# Reading a nanobody interface on a DUF551 protein

The surface this nanobody covers is made of loops and neighbouring strands, where methionine, isoleucine, leucine and aromatic side chains lie beside an aspartate and exposed backbone groups. It belongs to a DUF551 domain-containing protein from Enterobacterales.

Target sequence: MNWTSVKFKMPETTKMISWFIVNTAKGVGVTTYSPLDGFSTTVFIDNSEYHGVEVTHWIPIPPPPAE

Starting nanobody (VHH) sequence: EVQLVESGGGLVKPGGSLRLSCAASGFTFSDYRMAWFRQAPGKEREFVSAINARGITYYADSVKGRFTISRDNAKNSLYLQMNSLRAEDTAVYYCAAGKRTPTFFEWDYWGQGTLVTVSS

Backbone model:
Amino acid sequence: MNWTSVKFKMPETTKMISWFIVNTAKGVGVTTYSPLDGFSTTVFIDNSEYHGVEVTHWIPIPPPPAE
Amino acid sequence: EVQLVESGGGLVKPGGSLRLSCAASGFTFSDYRMAWFRQAPGKEREFVSAINARGITYYADSVKGRFTISRDNAKNSLYLQMNSLRAEDTAVYYCAAGKRTPTFFEWDYWGQGTLVTVSS
């Protein structure tokens, strides 16, 4: 599992909106990406919602475990 | 009163072309993301293409390379150029306008649709 820098490439997605694990100056959290608009600047970290936050790196959310 | 009015649908043979238009009124068109959706008989509505306020476009895989979305903010109009049409493109096509929330796209406004039939 490796971080991808947004300076290297953005996610390649088949959906209009997809969730990603993200690194930001406020910490590691989750937010959405759209090929239409890029990453949301609202990032969810622990119990908190941070606004106006830029994503620097991302990791795909893994699929659920197999049974 | 918000209105989105689609036009340009009709009957066309496979391999043919159509150009759909959507005339918008009652809201600040240049602030909205615009999209085309379609619904074939007996199927759920599906996404076709979208264009944001700055002109960045996105296409469903099934239409990529054949369809081109565009907008003219001065005319409050959205367009879909459909080339190389196939029978499976037969559907009612809907114009939609929306905005992004942090968690999803909210498609607030919809037209009544225009029928496209691709048949020999």

Every structure and outcome here is a computed prediction, untested by experiment. Residues are numbered sequentially along each chain, not by an antibody scheme. Each mutant is compared with the parent sequence, meaning the best design up to that point.

## 1. R33→K

What would you expect R33→K, in the binder's CDR1, to do to binding strength? It is predicted to weaken it greatly, so the parent sequence stands.

R33 rests against target L36 and forms a salt bridge with target D37. Lysine keeps the charge but lacks arginine's reach and flat guanidinium group, which suggests that charge alone is insufficient. The mutant cannot be placed reliably on the target, so its contacts are unknown.

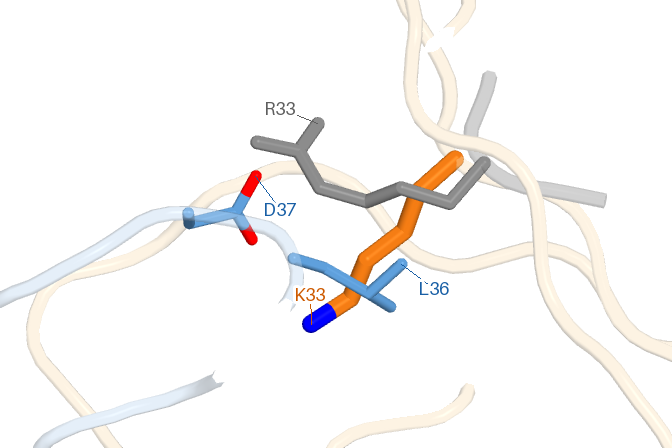
R33→K beside target L36 and D37, with the old side chain gray, the new one orange and target residues blue. Only one of the repeated predictions is pictured each time, with dashes for its possible hydrogen bonds; some don't hold up in repeat predictions, and the text doesn't count them.

## 2. F104→A

Suppose CDR3 carries F104→A. Would the nanobody be a poorer binder? No, it is predicted to be a better one, and the mutation is carried forward.

Both phenylalanine and alanine only graze target I17, so these contacts do not explain the gain. The large ring appears to be dispensable at the interface.

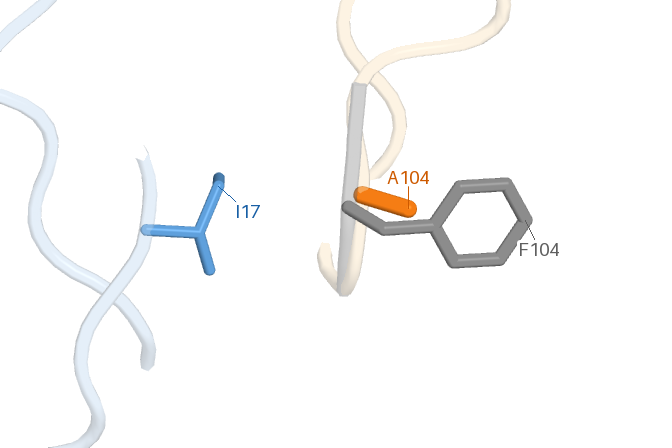
F104→A near target I17.

## 3. R100→L

Does the CDR3 mutant R100→L retain less predicted affinity than the parent sequence? Yes, far less, and it is set aside.

In the parent sequence, R100 lies against target I17, forms a salt bridge with target D37, and hydrogen-bonds to the target's T32 side chain and the backbone of T32 and G38. The mutant yields no trustworthy bound structure. Leucine's side chain can make none of those polar interactions, a likely reason for the loss.

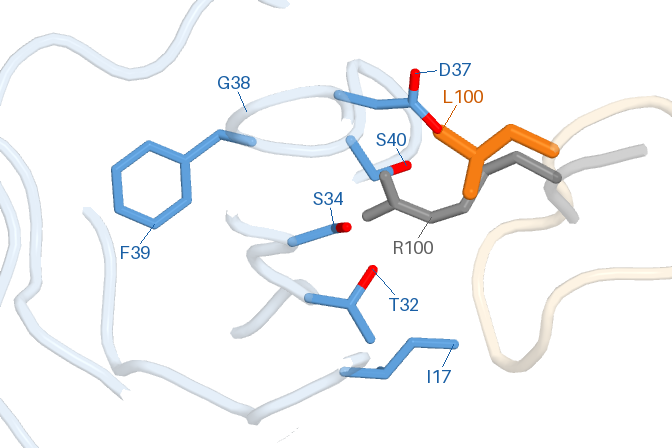
R100→L among target residues including I17, T32, D37 and G38.

## 4. R100→K

What do you expect from R100→K, which keeps the positive charge? Predicted binding is much weaker, and arginine stays.

Again the binder's placement is uncertain. Lysine could in principle pair with target D37, but its single amino group probably cannot also serve target T32 and G38 as the broad guanidinium does.

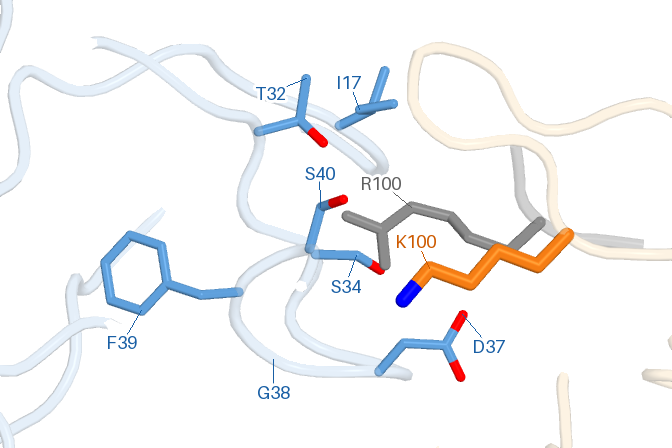
R100→K with target I17, T32, D37, G38 and their neighbours.

## 5. P102→R

With P102→R in CDR3, would the nanobody bind more poorly? Yes, much more poorly by prediction, so proline remains.

P102 hydrogen-bonds through its backbone to target T32 and fits against target T42 and F44. No dependable arrangement emerges for the mutant. A long, flexible, charged side chain may be a poor substitute for a compact ring that also restrains the loop.

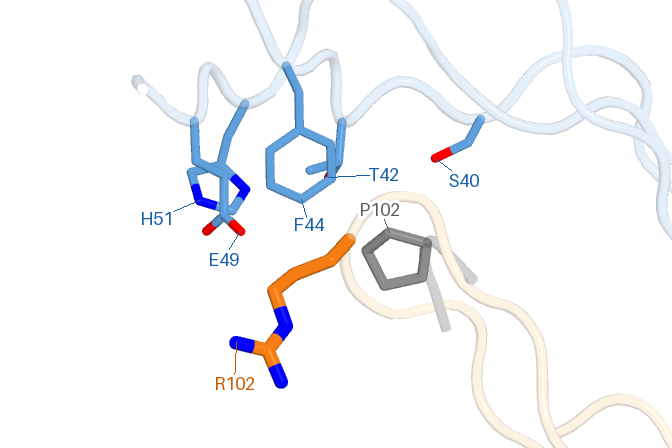
P102→R near target S40, T42, F44, E49 and H51.

## 6. A50→V

Does A50→V, in CDR2, leave less predicted affinity than the parent sequence has? Yes, far less, and the mutation is dropped.

The methyl group of A50 touches target L36. Valine branches close to the backbone and may crowd this spot, although there is no reliable model of the mutant complex to confirm it.

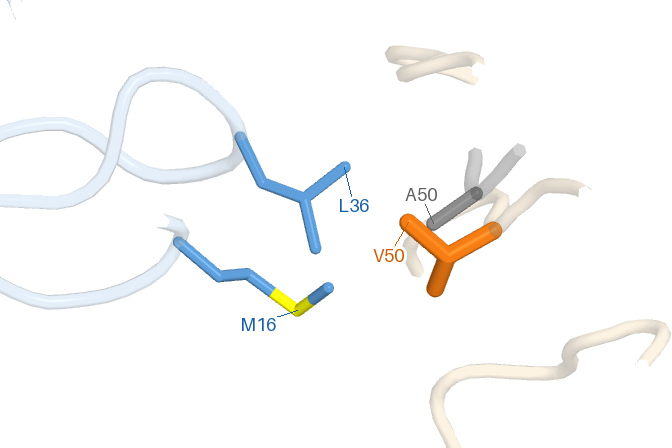
A50→V beside target M16 and L36.

## 7. R33→Y

What, if anything, should R33→Y do to binding strength? It is predicted to strengthen it, and this mutant becomes the parent sequence.

The salt bridge to target D37 gives way to a hydrogen bond, and tyrosine lies against both L36 and D37. A flat ring with a polar tip seems to suit this pairing of a hydrophobic and an acidic residue.

Other binder residues adjust. Y58 gains contact with target K15 and L36, and R100 settles against target D37. Meanwhile N52 loses its packing against L36 and a hydrogen bond to D37, and F105 loses contact with D37.

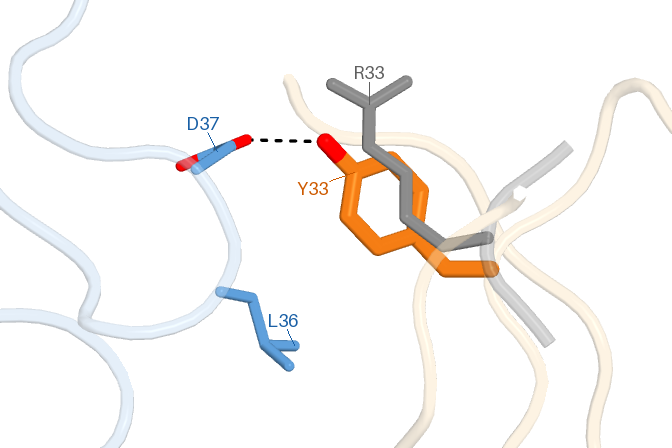
R33→Y beside target L36 and D37.

## 8. Y58→L

Suppose Y58→L is present in CDR2. Would binding suffer? No, it is predicted to improve, and the mutation is kept.

Y58 hydrogen-bonds to the backbone of target T14 and touches target K15, M16, P35 and L36. Leucine gives up that bond and K15, but nestles against T14, M16, P35 and L36. In the binder's framework, F37 now reaches target M16 and D61 reaches target T14, while binder I56 loses target L36. The smaller side chain may let the framework sit closer.

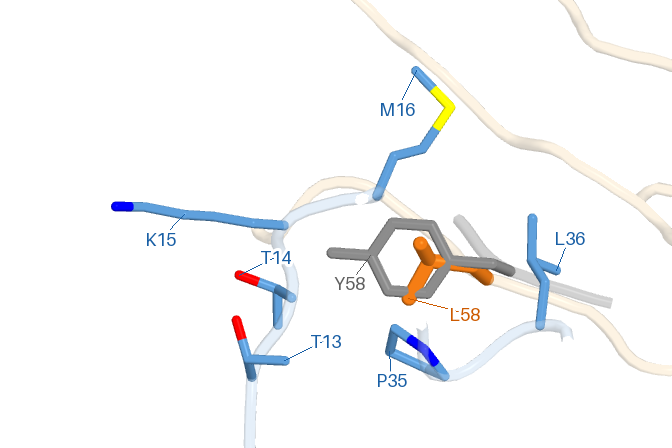
Y58→L among target T13, T14, K15, M16, P35 and L36.

## 9. P102→Y

Does the P102→Y mutant hold less predicted affinity than the parent sequence? Yes, it holds less, and it is not kept.

Tyrosine preserves the backbone hydrogen bond to target T32 and the contacts with T42 and F44. It also touches target E49 and hydrogen-bonds to it. The contacts therefore do not explain the decline, which may come from losing proline's restraint on the loop.

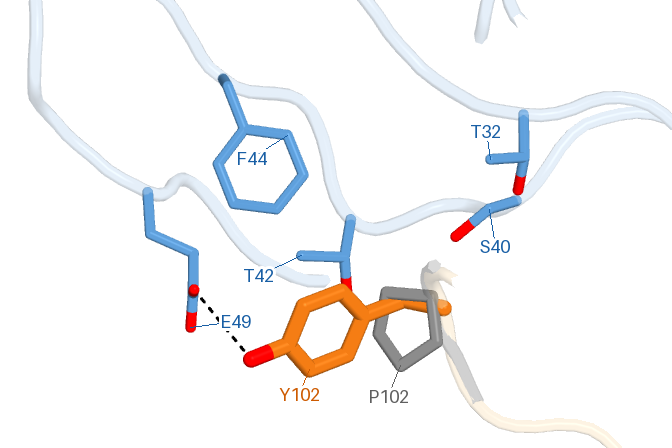
P102→Y with target T32, S40, T42, F44 and E49.

## 10. A50→Y

How would you expect A50→Y to affect binding? It is predicted to weaken it greatly, so alanine stays.

Tyrosine keeps alanine's contact with target L36 and extends to target M16. However, binder F37 and F47 both lose M16, and binder L58 loses target T14. New contacts from binder Y33 and N52 do not compensate. Together with the valine mutant, this suggests that position 50 has little room to spare.

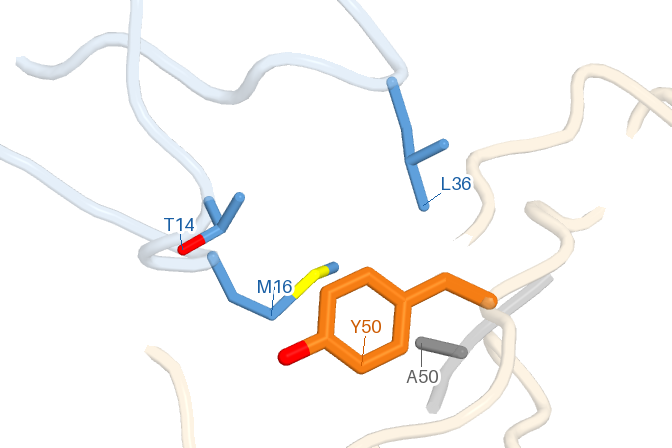
A50→Y near target T14, M16 and L36.

## 11. Y33→R

If Y33→R restores the starting residue, does the nanobody become a poorer binder? Yes, it is predicted to be poorer, and tyrosine is retained.

Arginine recovers the salt bridge with target D37 and still touches L36, but neither it nor binder R100 now packs closely against D37. Binder F37 and D61 lose their target contacts, though N52 and I56 gain L36 and R100 bonds to the backbone of target G38. The preference for tyrosine thus holds with either tyrosine or leucine at binder position 58.

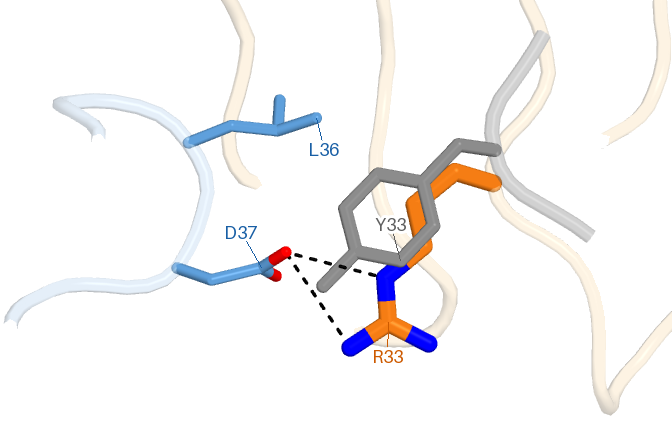
Y33→R beside target L36 and D37.

## 12. R100→K

In the current parent sequence, does R100→K lower the predicted affinity? Yes, it lowers it, and arginine stays.

This time the complex can be modelled. Lysine touches target D37, but without arginine's salt bridge, its hydrogen bonds to T32 or its contact with I17. Binder Y33, A50 and P102 also lose packing against target D37, L36 and F44, respectively. The penalty is milder than before, yet charge alone again seems inadequate.

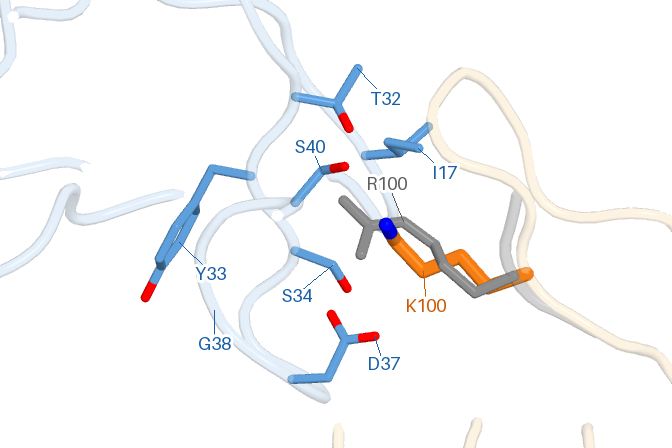
R100→K among target residues including I17, T32, S34 and D37.

## 13. R100→M

What would you expect R100→M to do to binding strength? The prediction is a large loss, and the parent sequence is unchanged.

Methionine is long and flexible, and it lies against target M16 and I17. It makes none of arginine's links to target T32 and D37, and binder F37 and L58 lose their hold on M16. Hydrophobic length apparently cannot replace the polar end of arginine.

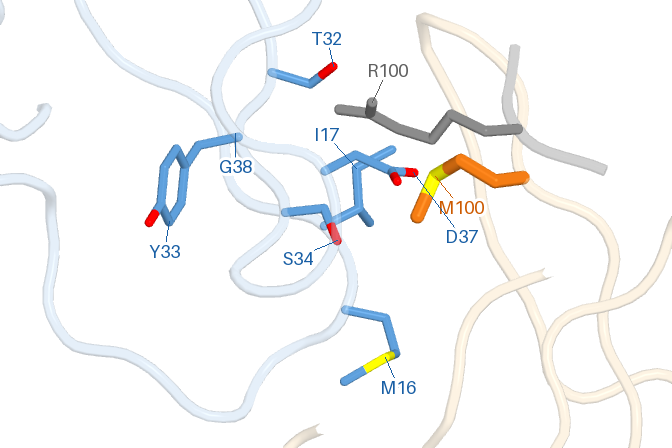
R100→M with target M16, I17, T32, D37 and nearby residues.

## 14. P102→Q

Suppose the binder carries P102→Q. Would it bind less well? Yes, it is predicted to, so proline is retained.

Glutamine keeps the backbone hydrogen bond to target T32 and the contact with T42, but loses target F44. Binder R100 gains a bond to the backbone of target G38, which is not enough. Since the tyrosine mutant keeps F44 and also falls behind, proline's shape and rigidity are the likelier common explanation.

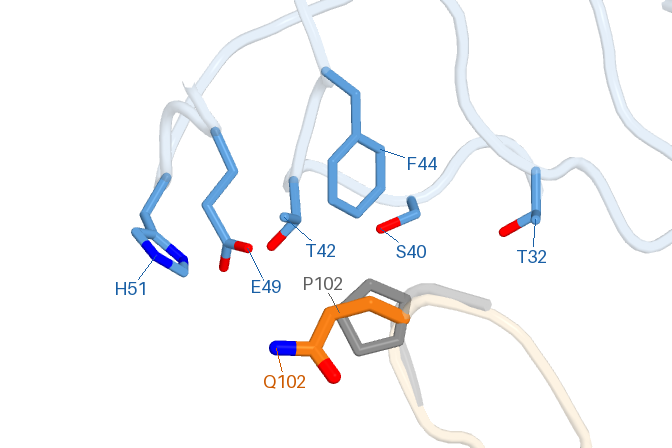
P102→Q near target residues including T32, T42 and F44.

## 15. R100→H

Does the R100→H mutant retain less predicted affinity than the parent sequence? Yes, far less, and it is set aside.

Histidine, shorter and usually uncharged, only brushes target M16, I17 and S34, and the links from this position to T32 and D37 disappear. Binder N52 and R54 engage D37 instead, while binder F37 and F47 lose target M16 and A50 loses target L36. This suggests that R100 helps seat the wider interface.

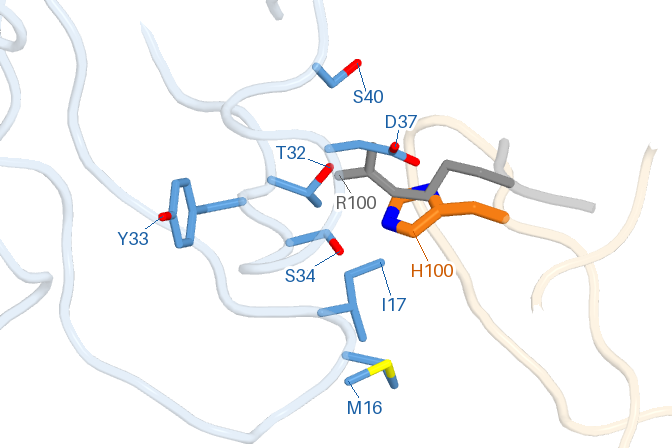
R100→H among target residues including M16, I17, T32, S34 and D37.

## 16. I51→V

What, if anything, would you expect I51→V in CDR2 to do to binding? Probably nothing: the prediction is about the same, and the parent sequence stands.

Either side chain makes only glancing contact with target L36, so removing a carbon plausibly matters little. Binder R100 gains a hydrogen bond to the backbone of target G38, with no evident benefit.

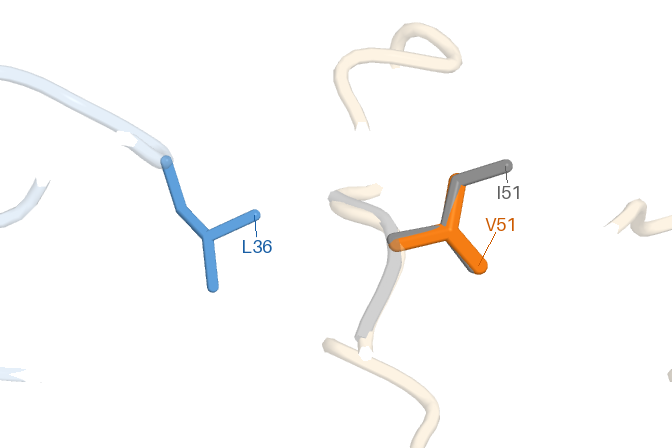
I51→V near target L36.

## The resulting design

The best design carries F104→A, R33→Y and Y58→L. It is predicted to bind far better than the start, and its interface is modelled with confidence.

Final sequence: EVQLVESGGGLVKPGGSLRLSCAASGFTFSDYYMAWFRQAPGKEREFVSAINARGITLYADSVKGRFTISRDNAKNSLYLQMNSLRAEDTAVYYCAAGKRTPTAFEWDYWGQGTLVTVSS

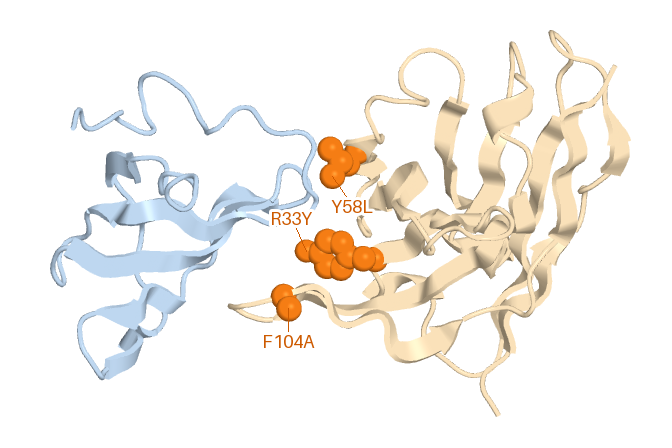
The final complex, with the target pale blue, the binder pale orange and the side chains that differ from the start as orange spheres.

## What this target wants from a binder

The predictions favor hydrophobic cover over target M16 and L36. Binder L58 and F105 touch both, F37, F47 and W107 add to M16, and Y33 and A50 meet L36, whose backbone hydrogen-bonds to binder N52. Binder T103 covers target W19 and F44. Of these positions, only 33, 50 and 58 are varied here, so the roles of the others rest on modelled contacts alone.

Around target D37 and T32, the predictions favor particular shapes as well as polarity. Binder position 100 calls for arginine, which links the two, and position 33 does best with tyrosine, which combines packing with a hydrogen bond. Elsewhere on the binder, they favor a small alanine at 50, leucine over tyrosine at 58, a rigid proline at 102 and alanine over phenylalanine at 104, while 51 accepts isoleucine or valine.

They argue against adding bulk at 50, replacing R100 or P102, and treating lysine as a stand-in for arginine at 33 or 100. An extra hydrogen bond or salt bridge does not by itself ensure better predicted binding, so judge each side chain by how it and its neighbours fit the target together.